# Mutating a nanobody against Agatevirus integrase

The starting design is a 125-residue nanobody that sits against Agatevirus integrase through its CDR2 and CDR3 loops. All structures and binding effects here are computed predictions, not laboratory measurements.

Target, possibly a single domain: MKASKREASFRKDGSSYFMRLKQTGNTLPQPARITIWKWYWEHVGGVQGWETTRTYNRTFEDWAYAHAVFDEILRRADKVTTQA

Starting design: QVQLVETGGGLVQAGGSLRLSCAASGRTSDIAAMAWFRQAPGTEREFVALIAVLDLAEYADSVKGRFVISRDNDKNMAYLQMNSLKSEDTAIYYCGATSDPDVNLALNARGYDYWGQGTQVTVSS

Here is the predicted structure of the unmutated complex.
Amino acid sequence: MKASKREASFRKDGSSYFMRLKQTGNTLPQPARITIWKWYWEHVGGVQGWETTRTYNRTFEDWAYAHAVFDEILRRADKVTTQA
Amino acid sequence: QVQLVETGGGLVQAGGSLRLSCAASGRTSDIAAMAWFRQAPGTEREFVALIAVLDLAEYADSVKGRFVISRDNDKNMAYLQMNSLKSEDTAIYYCGATSDPDVNLALNARGYDYWGQGTQVTVSS
Repeated sequence: MKASKREASFRKDGSSYFMRLKQTGNTLPQPARITIWKWYWEHVGGVQGWETTRTYNRTFEDWAYAHAVFDEILRRADKVTTQA
Repeated sequence: QVQLVETGGGLVQAGGSLRLSCAASGRTSDIAAMAWFRQAPGTEREFVALIAVLDLAEYADSVKGRFVISRDNDKNMAYLQMNSLKSEDTAIYYCGATSDPDVNLALNARGYDYWGQGTQVTVSS
């Protein structure tokens, strides 16, 4: 059985994103969640650095369908750097 | 601090098409999703379609295959292309925007922080 989590980093339209698919329950057809964070450059209180903000969050009742959505999001990306 | 203005409503014959536009202005950088809802007399606002990051879209079952939501991020515009219109599509259509990334909340009108004034769509039989 594959792990209950899948992650990827990707770029789209000049922005960098991190995406996680995570199983949220064990009852078939196993619910899941996809969350996407967007990286942005932040200058707050005299401190600079890369930060993230959550830009997408969706729940699914079906693990297999959630995987298909995960794949489609990566297919739309300009560049994918990692996948587990 | 986000203002939304809908355009494109009107009278159309059943089977026809109409395209709605929603212009967003103000602090638009925090918008996580834009959506169309509609309201007929005596009802609550009903979800029609939303568009989120990466043009990820959701549709109400009643409009799937007939309506297409799209967005132009450079212009802060959202569009609703409505095809094969039916008399039951008659309503005031509202554009909404939310900074909340949770799509499940965005399927409900309560999940939206900003609304436009609405535009009337009337489908004659």

Numbering is sequential along each chain, with no antibody scheme. Residues belong to the binder unless marked as the target's.

CDR3 runs along the target strand from Arg54 to Thr59, pairing backbones with target Asn57. CDR2 covers target Tyr56 and reaches target Phe10, Lys12 and the helix bearing Ile73 and Arg76. Each step mutates the current lead, the best design so far.

## Step 1: D102E+V103R+N104I

In CDR3, Asp102 grazes target Asn57, Val103 rests on target Tyr56 and Arg58, and Asn104 hydrogen-bonds to target Thr59. What's the effect of D102E+V103R+N104I on binding?

Result: Negative, by prediction, so the starting design stays. The variant cannot be placed reliably. Arginine beside target Arg58 may be repelled, but no mutation is isolated.

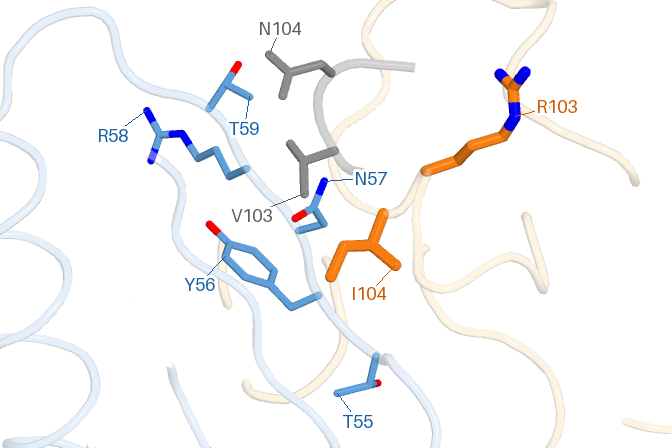
N104I and V103R overlaid on the earlier pose, with old side chains gray, new ones orange and target Thr55 to Thr59 blue. The close-ups each come from a single predicted structure, whose polar contacts are dashed; the text follows the consensus of the predictions, so the two can differ.

## Step 2: L56F

Leu56 in CDR2 lies against target Tyr56 and Ile73. What verdict would you give L56F?

Result: Unfavourable; predicted binding goes down. No dependable pose emerges. A rigid ring may fit poorly between strand and helix.

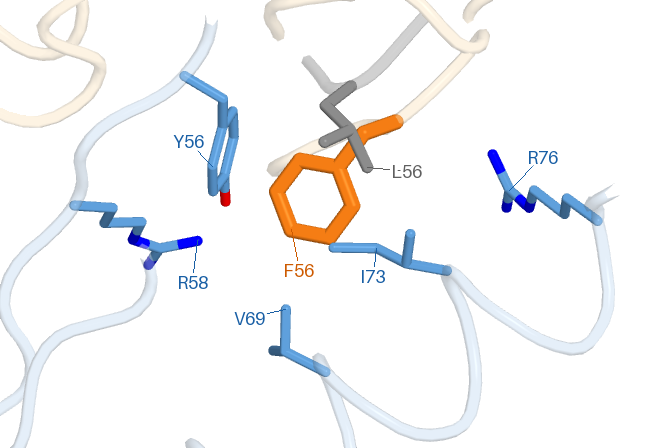
L56F with target Tyr56, Val69 and Ile73.

## Step 3: A32S+L56F+P101V

Ala32 in CDR1 brushes target Thr55, Leu56 meets target Tyr56 and Ile73, and Pro101 in CDR3 lines target Arg54 to Tyr56. Does A32S+L56F+P101V compromise binding?

Result: Yes, modelled binding is compromised. The pose is uncertain, and L56F, harmful alone, could be enough to explain the loss.

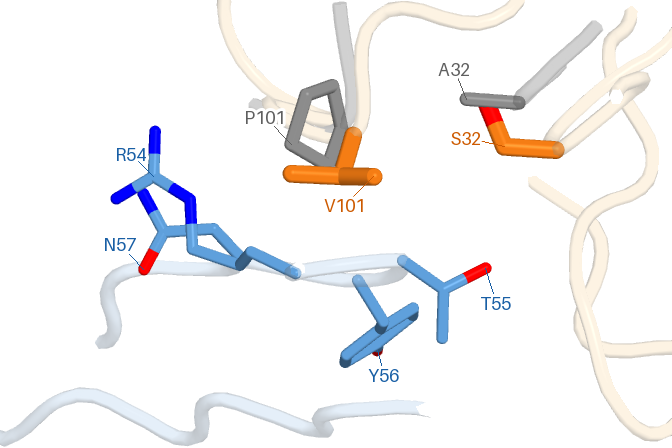
P101V and A32S beside target Arg54 to Asn57.

## Step 4: V53I

Val53 in CDR2 touches target Tyr17, Thr55 and Tyr56. What does V53I do to binding?

Result: Neutral, as computed, and the mutation is not kept. The longer side chain trades target Tyr17 for Ile36, perhaps an even exchange.

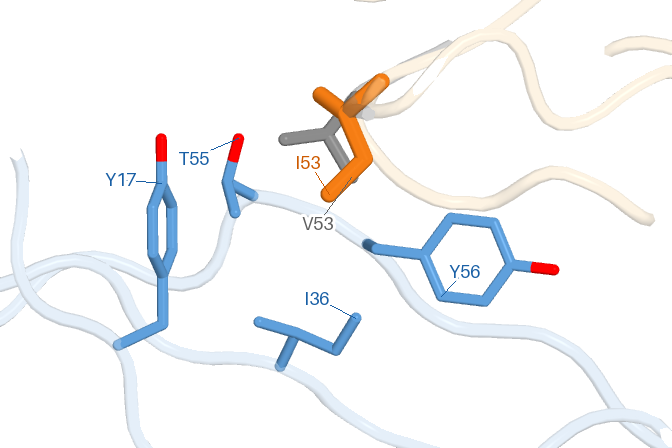
V53I among target Tyr17, Ile36, Thr55 and Tyr56.

## Step 5: A32T+P101T+N104T

Ala32 skims target Thr55, Pro101 follows target Arg54 to Tyr56, and Asn104 bonds to target Thr59. What is your verdict on A32T+P101T+N104T?

Result: Neutral; predicted binding is about flat, and the current lead stays. Thr101 keeps the backbone pairing and hydrogen-bonds to target Arg54 but leaves target Tyr56. Thr104 still bonds to target Thr59. Leu54 gains target Ile36 but loses its bond to target Arg76, and Val103 leaves target Arg58. Gains and losses may cancel.

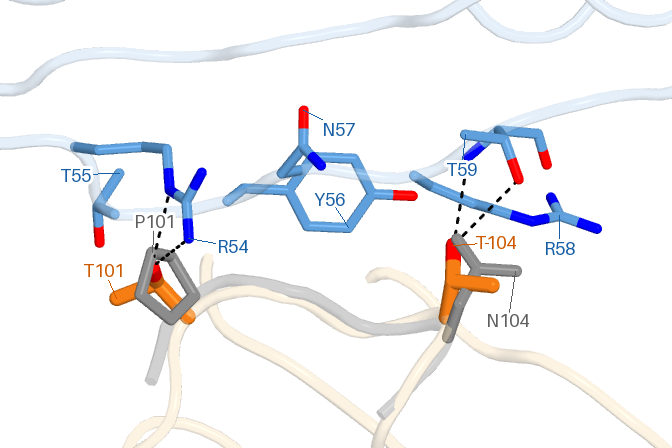
P101T and N104T along target Arg54 to Thr59.

## Step 6: D55E

Asp55 in CDR2 hydrogen-bonds through its backbone to target Arg76. Does D55E compromise binding?

Result: No, modelled binding is intact, though Asp55 is retained. The backbone bond and negative charge both persist, which probably explains the tie.

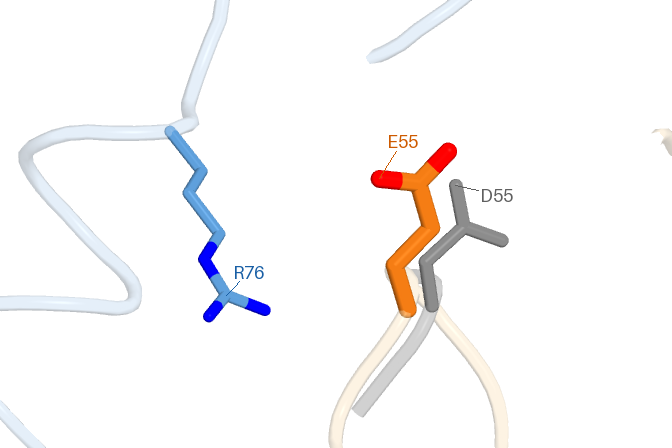
D55E beside target Arg76.

## Step 7: L54M+N104D

Leu54 in CDR2 contacts target Phe10 and Lys12, with a backbone bond to target Arg76. Asn104 holds target Thr59. What's the effect of L54M+N104D?

Result: Positive, by prediction, and this becomes the current lead. The old contacts remain, while Met54 adds packing against target Ile73, Arg76 and Ala77, and Asp104 against target Arg58. Flexible methionine seems to reach the helix better, and aspartate may suit the nearby positive charge. Either could supply the gain.

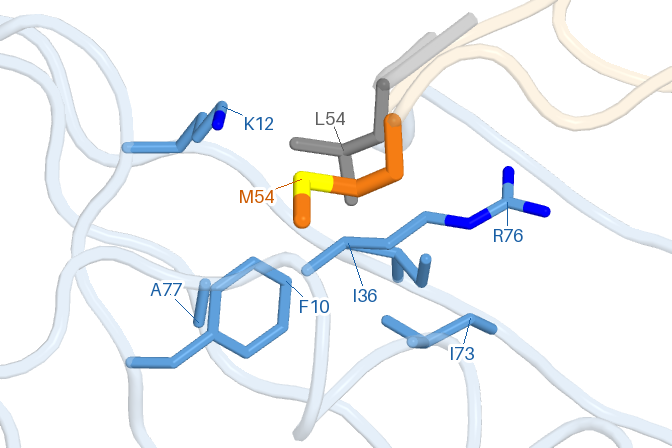
L54M among target Phe10, Lys12, Ile73, Arg76 and Ala77.

## Step 8: V53Y+D102P+V103D

Val53 rests on target Thr55 and Tyr56, Asp102 grazes target Asn57, and Val103 covers target Tyr56 and Arg58. How would you judge V53Y+D102P+V103D?

Result: Strongly unfavourable; predicted binding falls steeply. No pose is trustworthy. Proline could distort the loop that pairs with the target strand, and aspartate may replace valine's nonpolar packing poorly.

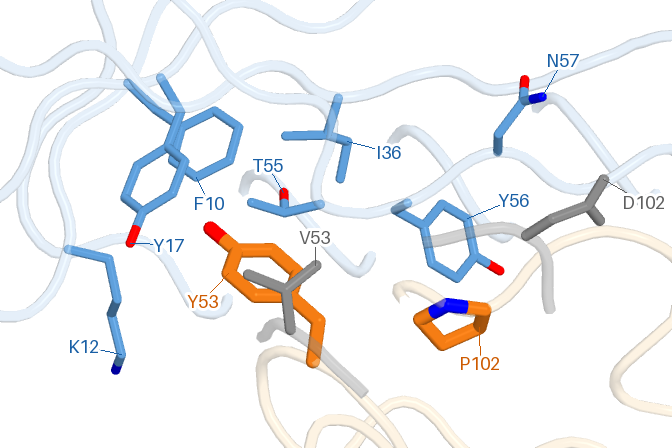
V53Y and D102P with target Tyr17, Ile36 and Thr55 to Asn57.

## Step 9: A52R+V53I+D104F

Ala52 in CDR2 and Val53 both touch target Tyr56, while Asp104 engages target Arg58 and Thr59. Does A52R+V53I+D104F compromise binding?

Result: Yes, severely, in the model. The binder's placement is unresolved. Since V53I alone is tolerated, suspicion falls on crowding by Arg52 or on Phe104, whose side chain cannot hydrogen-bond.

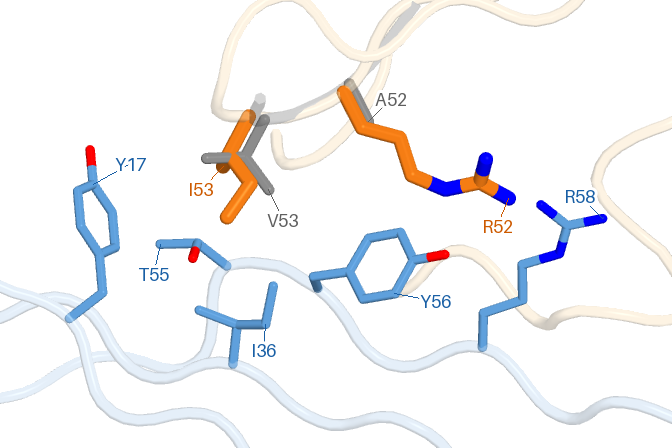
V53I and A52R near target Ile36, Tyr56 and Arg58.

## Step 10: A32N+A33I+V53I

In CDR1, Ala32 just reaches target Thr55 and Ala33 has no lasting target contact. Val53 meets target Thr55 and Tyr56. What's the effect of A32N+A33I+V53I?

Result: Positive, with a large predicted gain, and all three enter the current lead. Asn32 hydrogen-bonds to target Thr55, and Ile53 adds target Ile36. Ile33 still lacks a steady contact but might shape the loops. V53I alone is neutral in step 4, so the CDR1 changes or the combination probably matter.

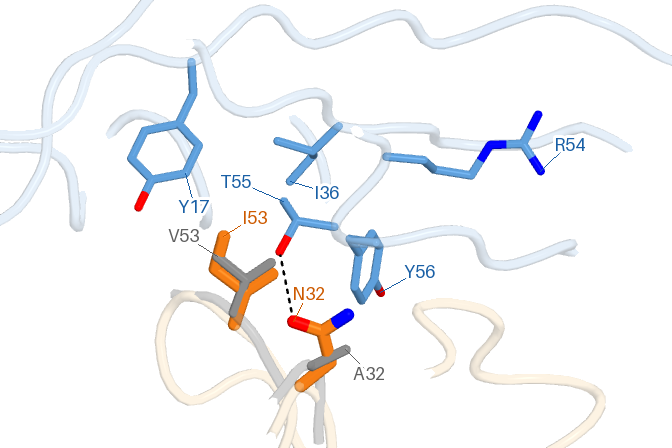
V53I and A32N with target Ile36, Thr55 and Tyr56.

## Step 11: N32P

Asn32 hydrogen-bonds to target Thr55. What verdict would you give N32P?

Result: Neutral; computed binding is about level, and Asn32 stays. Pro32 only brushes target Thr55. The hydrogen bond appears dispensable, or proline compensates by stiffening the loop.

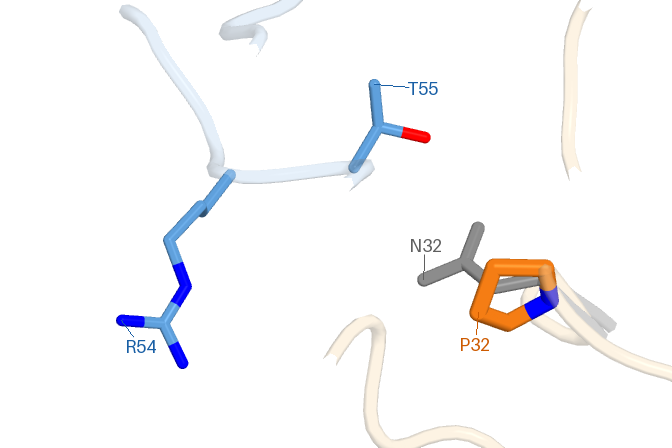
N32P beside target Arg54 and Thr55.

## Step 12: N32L+A52F+M54L

Asn32 bonds to target Thr55, Ala52 abuts target Tyr56, and Met54 spans from target Phe10 to the helix. Does N32L+A52F+M54L compromise binding?

Result: Yes, predicted binding is much weaker. Without a reliable pose, the cause is conjecture: Phe52 may crowd target Tyr56, and Leu54 may give up helix packing.

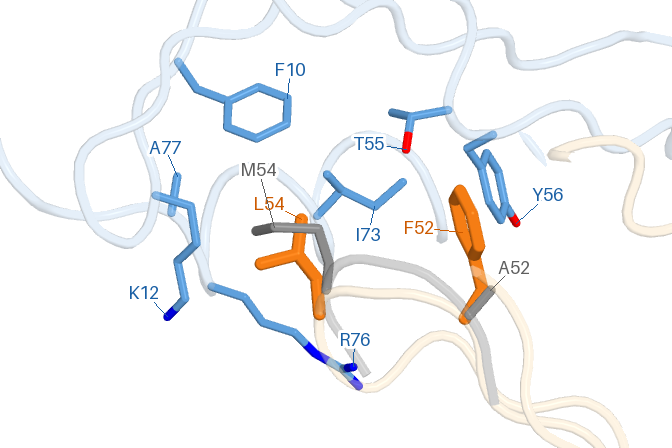
M54L and A52F overlaid on the earlier pose, near target Phe10, Tyr56 and Arg76.

## Step 13: N32T+A52G

Asn32 engages target Thr55, and the methyl group of Ala52 touches target Tyr56. What's the effect of N32T+A52G?

Result: Negative, by a wide computed margin. Neither new residue holds a steady target contact. Position 32 accepts proline, and threonine in step 5, so the missing methyl or glycine's flexibility is the likelier cause.

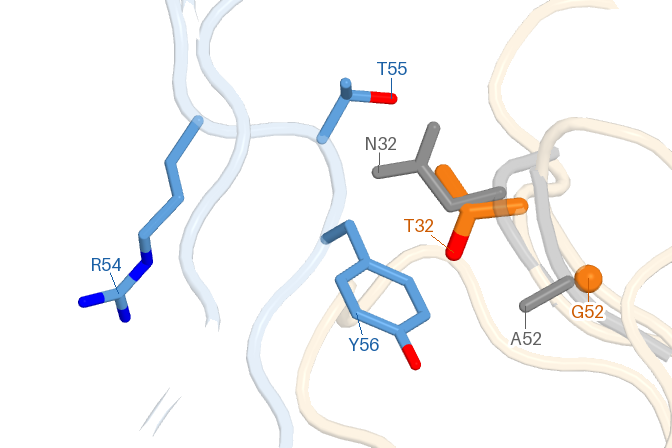
N32T and A52G by target Arg54 to Tyr56.

## Step 14: I53T+D55Y

Ile53 nestles against target Ile36, Thr55 and Tyr56, and the Asp55 backbone bonds to target Arg76. What is your verdict on I53T+D55Y?

Result: Very unfavourable; modelled binding drops sharply. Thr53 hydrogen-bonds to target Thr55 but loses target Ile36 and Tyr56. Tyr55 keeps its backbone bond, while Met54 shifts from target Arg76 and Ala77 toward target Tyr17. The new polar bond apparently cannot repay the lost packing.

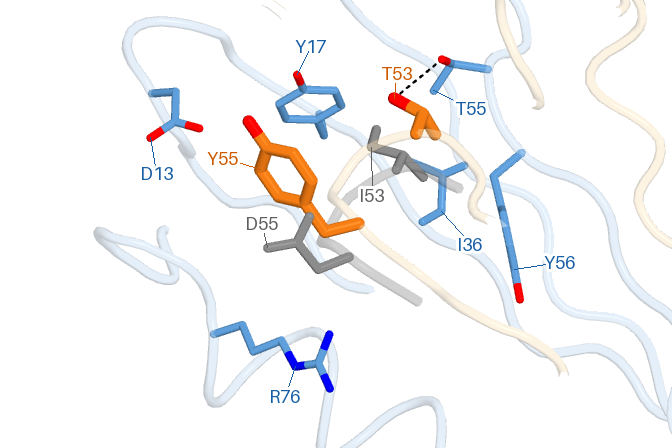
I53T and D55Y with target Ile36, Thr55, Tyr56 and Arg76.

## Step 15: A52F+I53E+V103I

Ala52, Ile53 and Val103 all lie against target Tyr56. Does A52F+I53E+V103I compromise binding?

Result: Yes, the predicted loss is large. Of the three, only Phe52 still touches target Tyr56. Glu53 forms a salt bridge with target Lys38 and a hydrogen bond to target Thr55, while Met54 loses target Lys12 and Arg76. Disturbed packing probably outweighs the added charge pair.

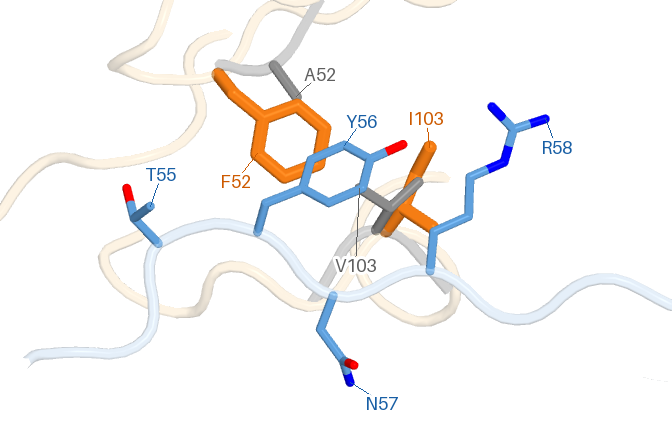
V103I and A52F along target Thr55 to Arg58.

## Step 16: N32D+I53F+L56V

Asn32 bonds to target Thr55, Ile53 covers target Ile36, Thr55 and Tyr56, and Leu56 meets target Tyr56 and Ile73. What's the effect of N32D+I53F+L56V?

Result: Negative, as modelled. Phe53 adds target Tyr17, Val56 keeps leucine's partners, and Asp32 disengages. Asp102 and Asp104 gain salt bridges to target Arg54 and Arg33, respectively, but Pro101 loses packing and its backbone bond to target Asn57. That looser strand pairing may explain the decline.

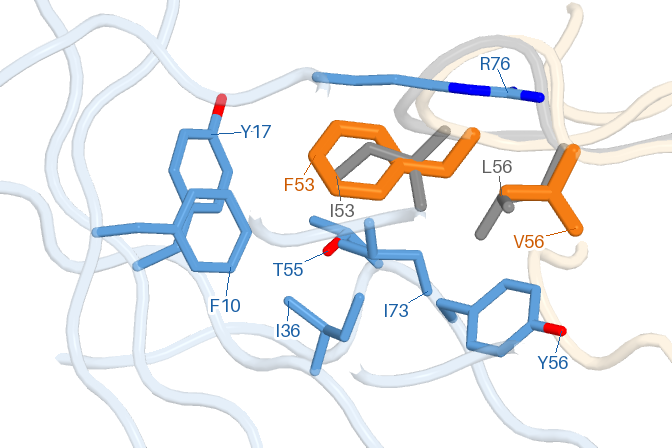
I53F and L56V among target Tyr17, Ile36, Tyr56 and Ile73.

## Step 17: D55N+L56N+D104H

Asp55 bonds to target Arg76, Leu56 rests on target Tyr56 and Ile73, and Asp104 holds target Arg58 and Thr59. How would you judge D55N+L56N+D104H?

Result: Highly unfavourable; expected binding falls far. No convincing pose is found. Polar Asn56 may suit its hydrophobic surroundings poorly, and His104 may fail to reproduce aspartate's bonds.

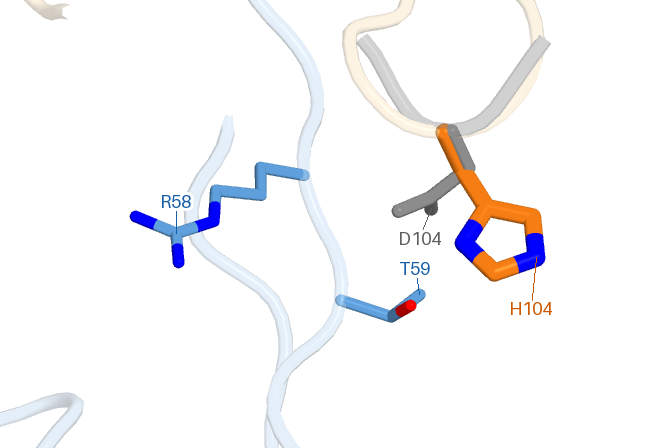
D104H overlaid on the earlier pose, beside target Arg58 and Thr59.

## Step 18: D55S

Asp55 contacts target Arg76 through its backbone. Does D55S compromise binding?

Result: It doesn't; it strengthens predicted binding, and Ser55 joins the current lead. The backbone bond remains, and Val103 adds packing against target Asn57. A smaller side chain may ease the loop's fit, though the local contacts do not explain the gain.

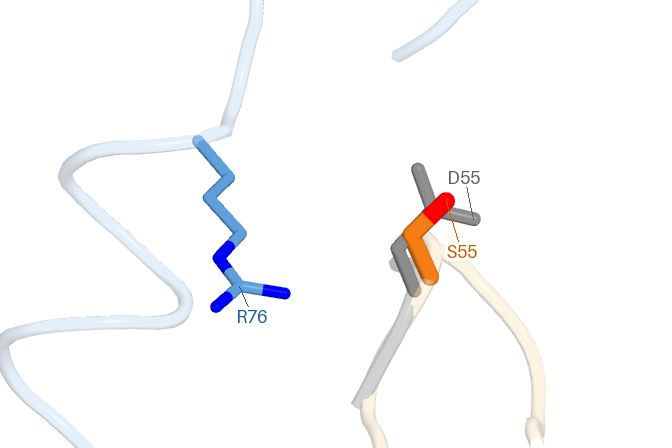
D55S beside target Arg76.

## Step 19: E58I

Glu58 in CDR2 lies against target Arg58 and forms a salt bridge with it. What's the effect of E58I?

Result: Negative, with a large predicted loss, so Glu58 stays. The variant has no well-defined pose. Isoleucine cannot pair with the arginine's charge, suggesting that this salt bridge is an anchor.

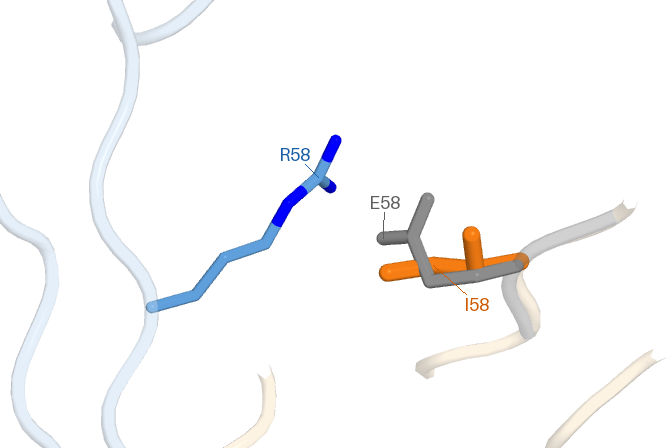
E58I overlaid on the earlier pose, beside target Arg58.

## What does this target want from a binder?

The best design comes from step 18 and carries A32N+A33I+V53I+L54M+D55S+N104D. Its interface is confidently modelled, and it is predicted to bind far better than the start.

Final design: QVQLVETGGGLVQAGGSLRLSCAASGRTSDINIMAWFRQAPGTEREFVALIAIMSLAEYADSVKGRFVISRDNDKNMAYLQMNSLKSEDTAIYYCGATSDPDVDLALNARGYDYWGQGTQVTVSS

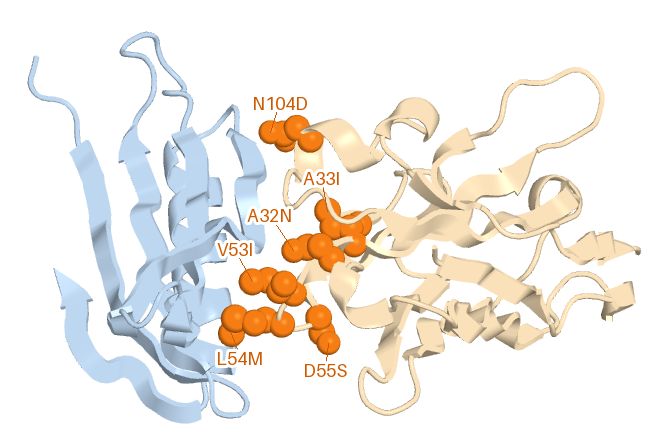
The final complex, with the target pale blue, the binder pale orange and side chains that differ from the start as orange spheres.

The predictions favour closely fitted nonpolar side chains around target Tyr56: small Ala52 and aliphatic Ile53, Leu56 and Val103. Next to them, flexible Met54 links target Phe10 and Lys12 to the helix, and small, neutral serine is preferred to either acid at position 55.

They also favour specific polar contacts along the target strand. Glu58 pairs with target Arg58, the backbones of Pro101 and Val103 bond to target Asn57, and a compact hydrogen-bonding residue at 104 meets target Thr59. Asn32 and Ile33 arrive with Ile53 in a large gain, although proline serves about as well at 32.

The clearest things to avoid, by these predictions, are phenylalanine at 56 and replacing the acid at 58 with a hydrophobic residue. Combined mutations also argue, less directly, against glycine or bulk at 52, polar residues at 53 or 56, charge at 103, and bulky or hydrophobic residues at 104. New salt bridges do not appear to rescue designs that lose packing or backbone pairing.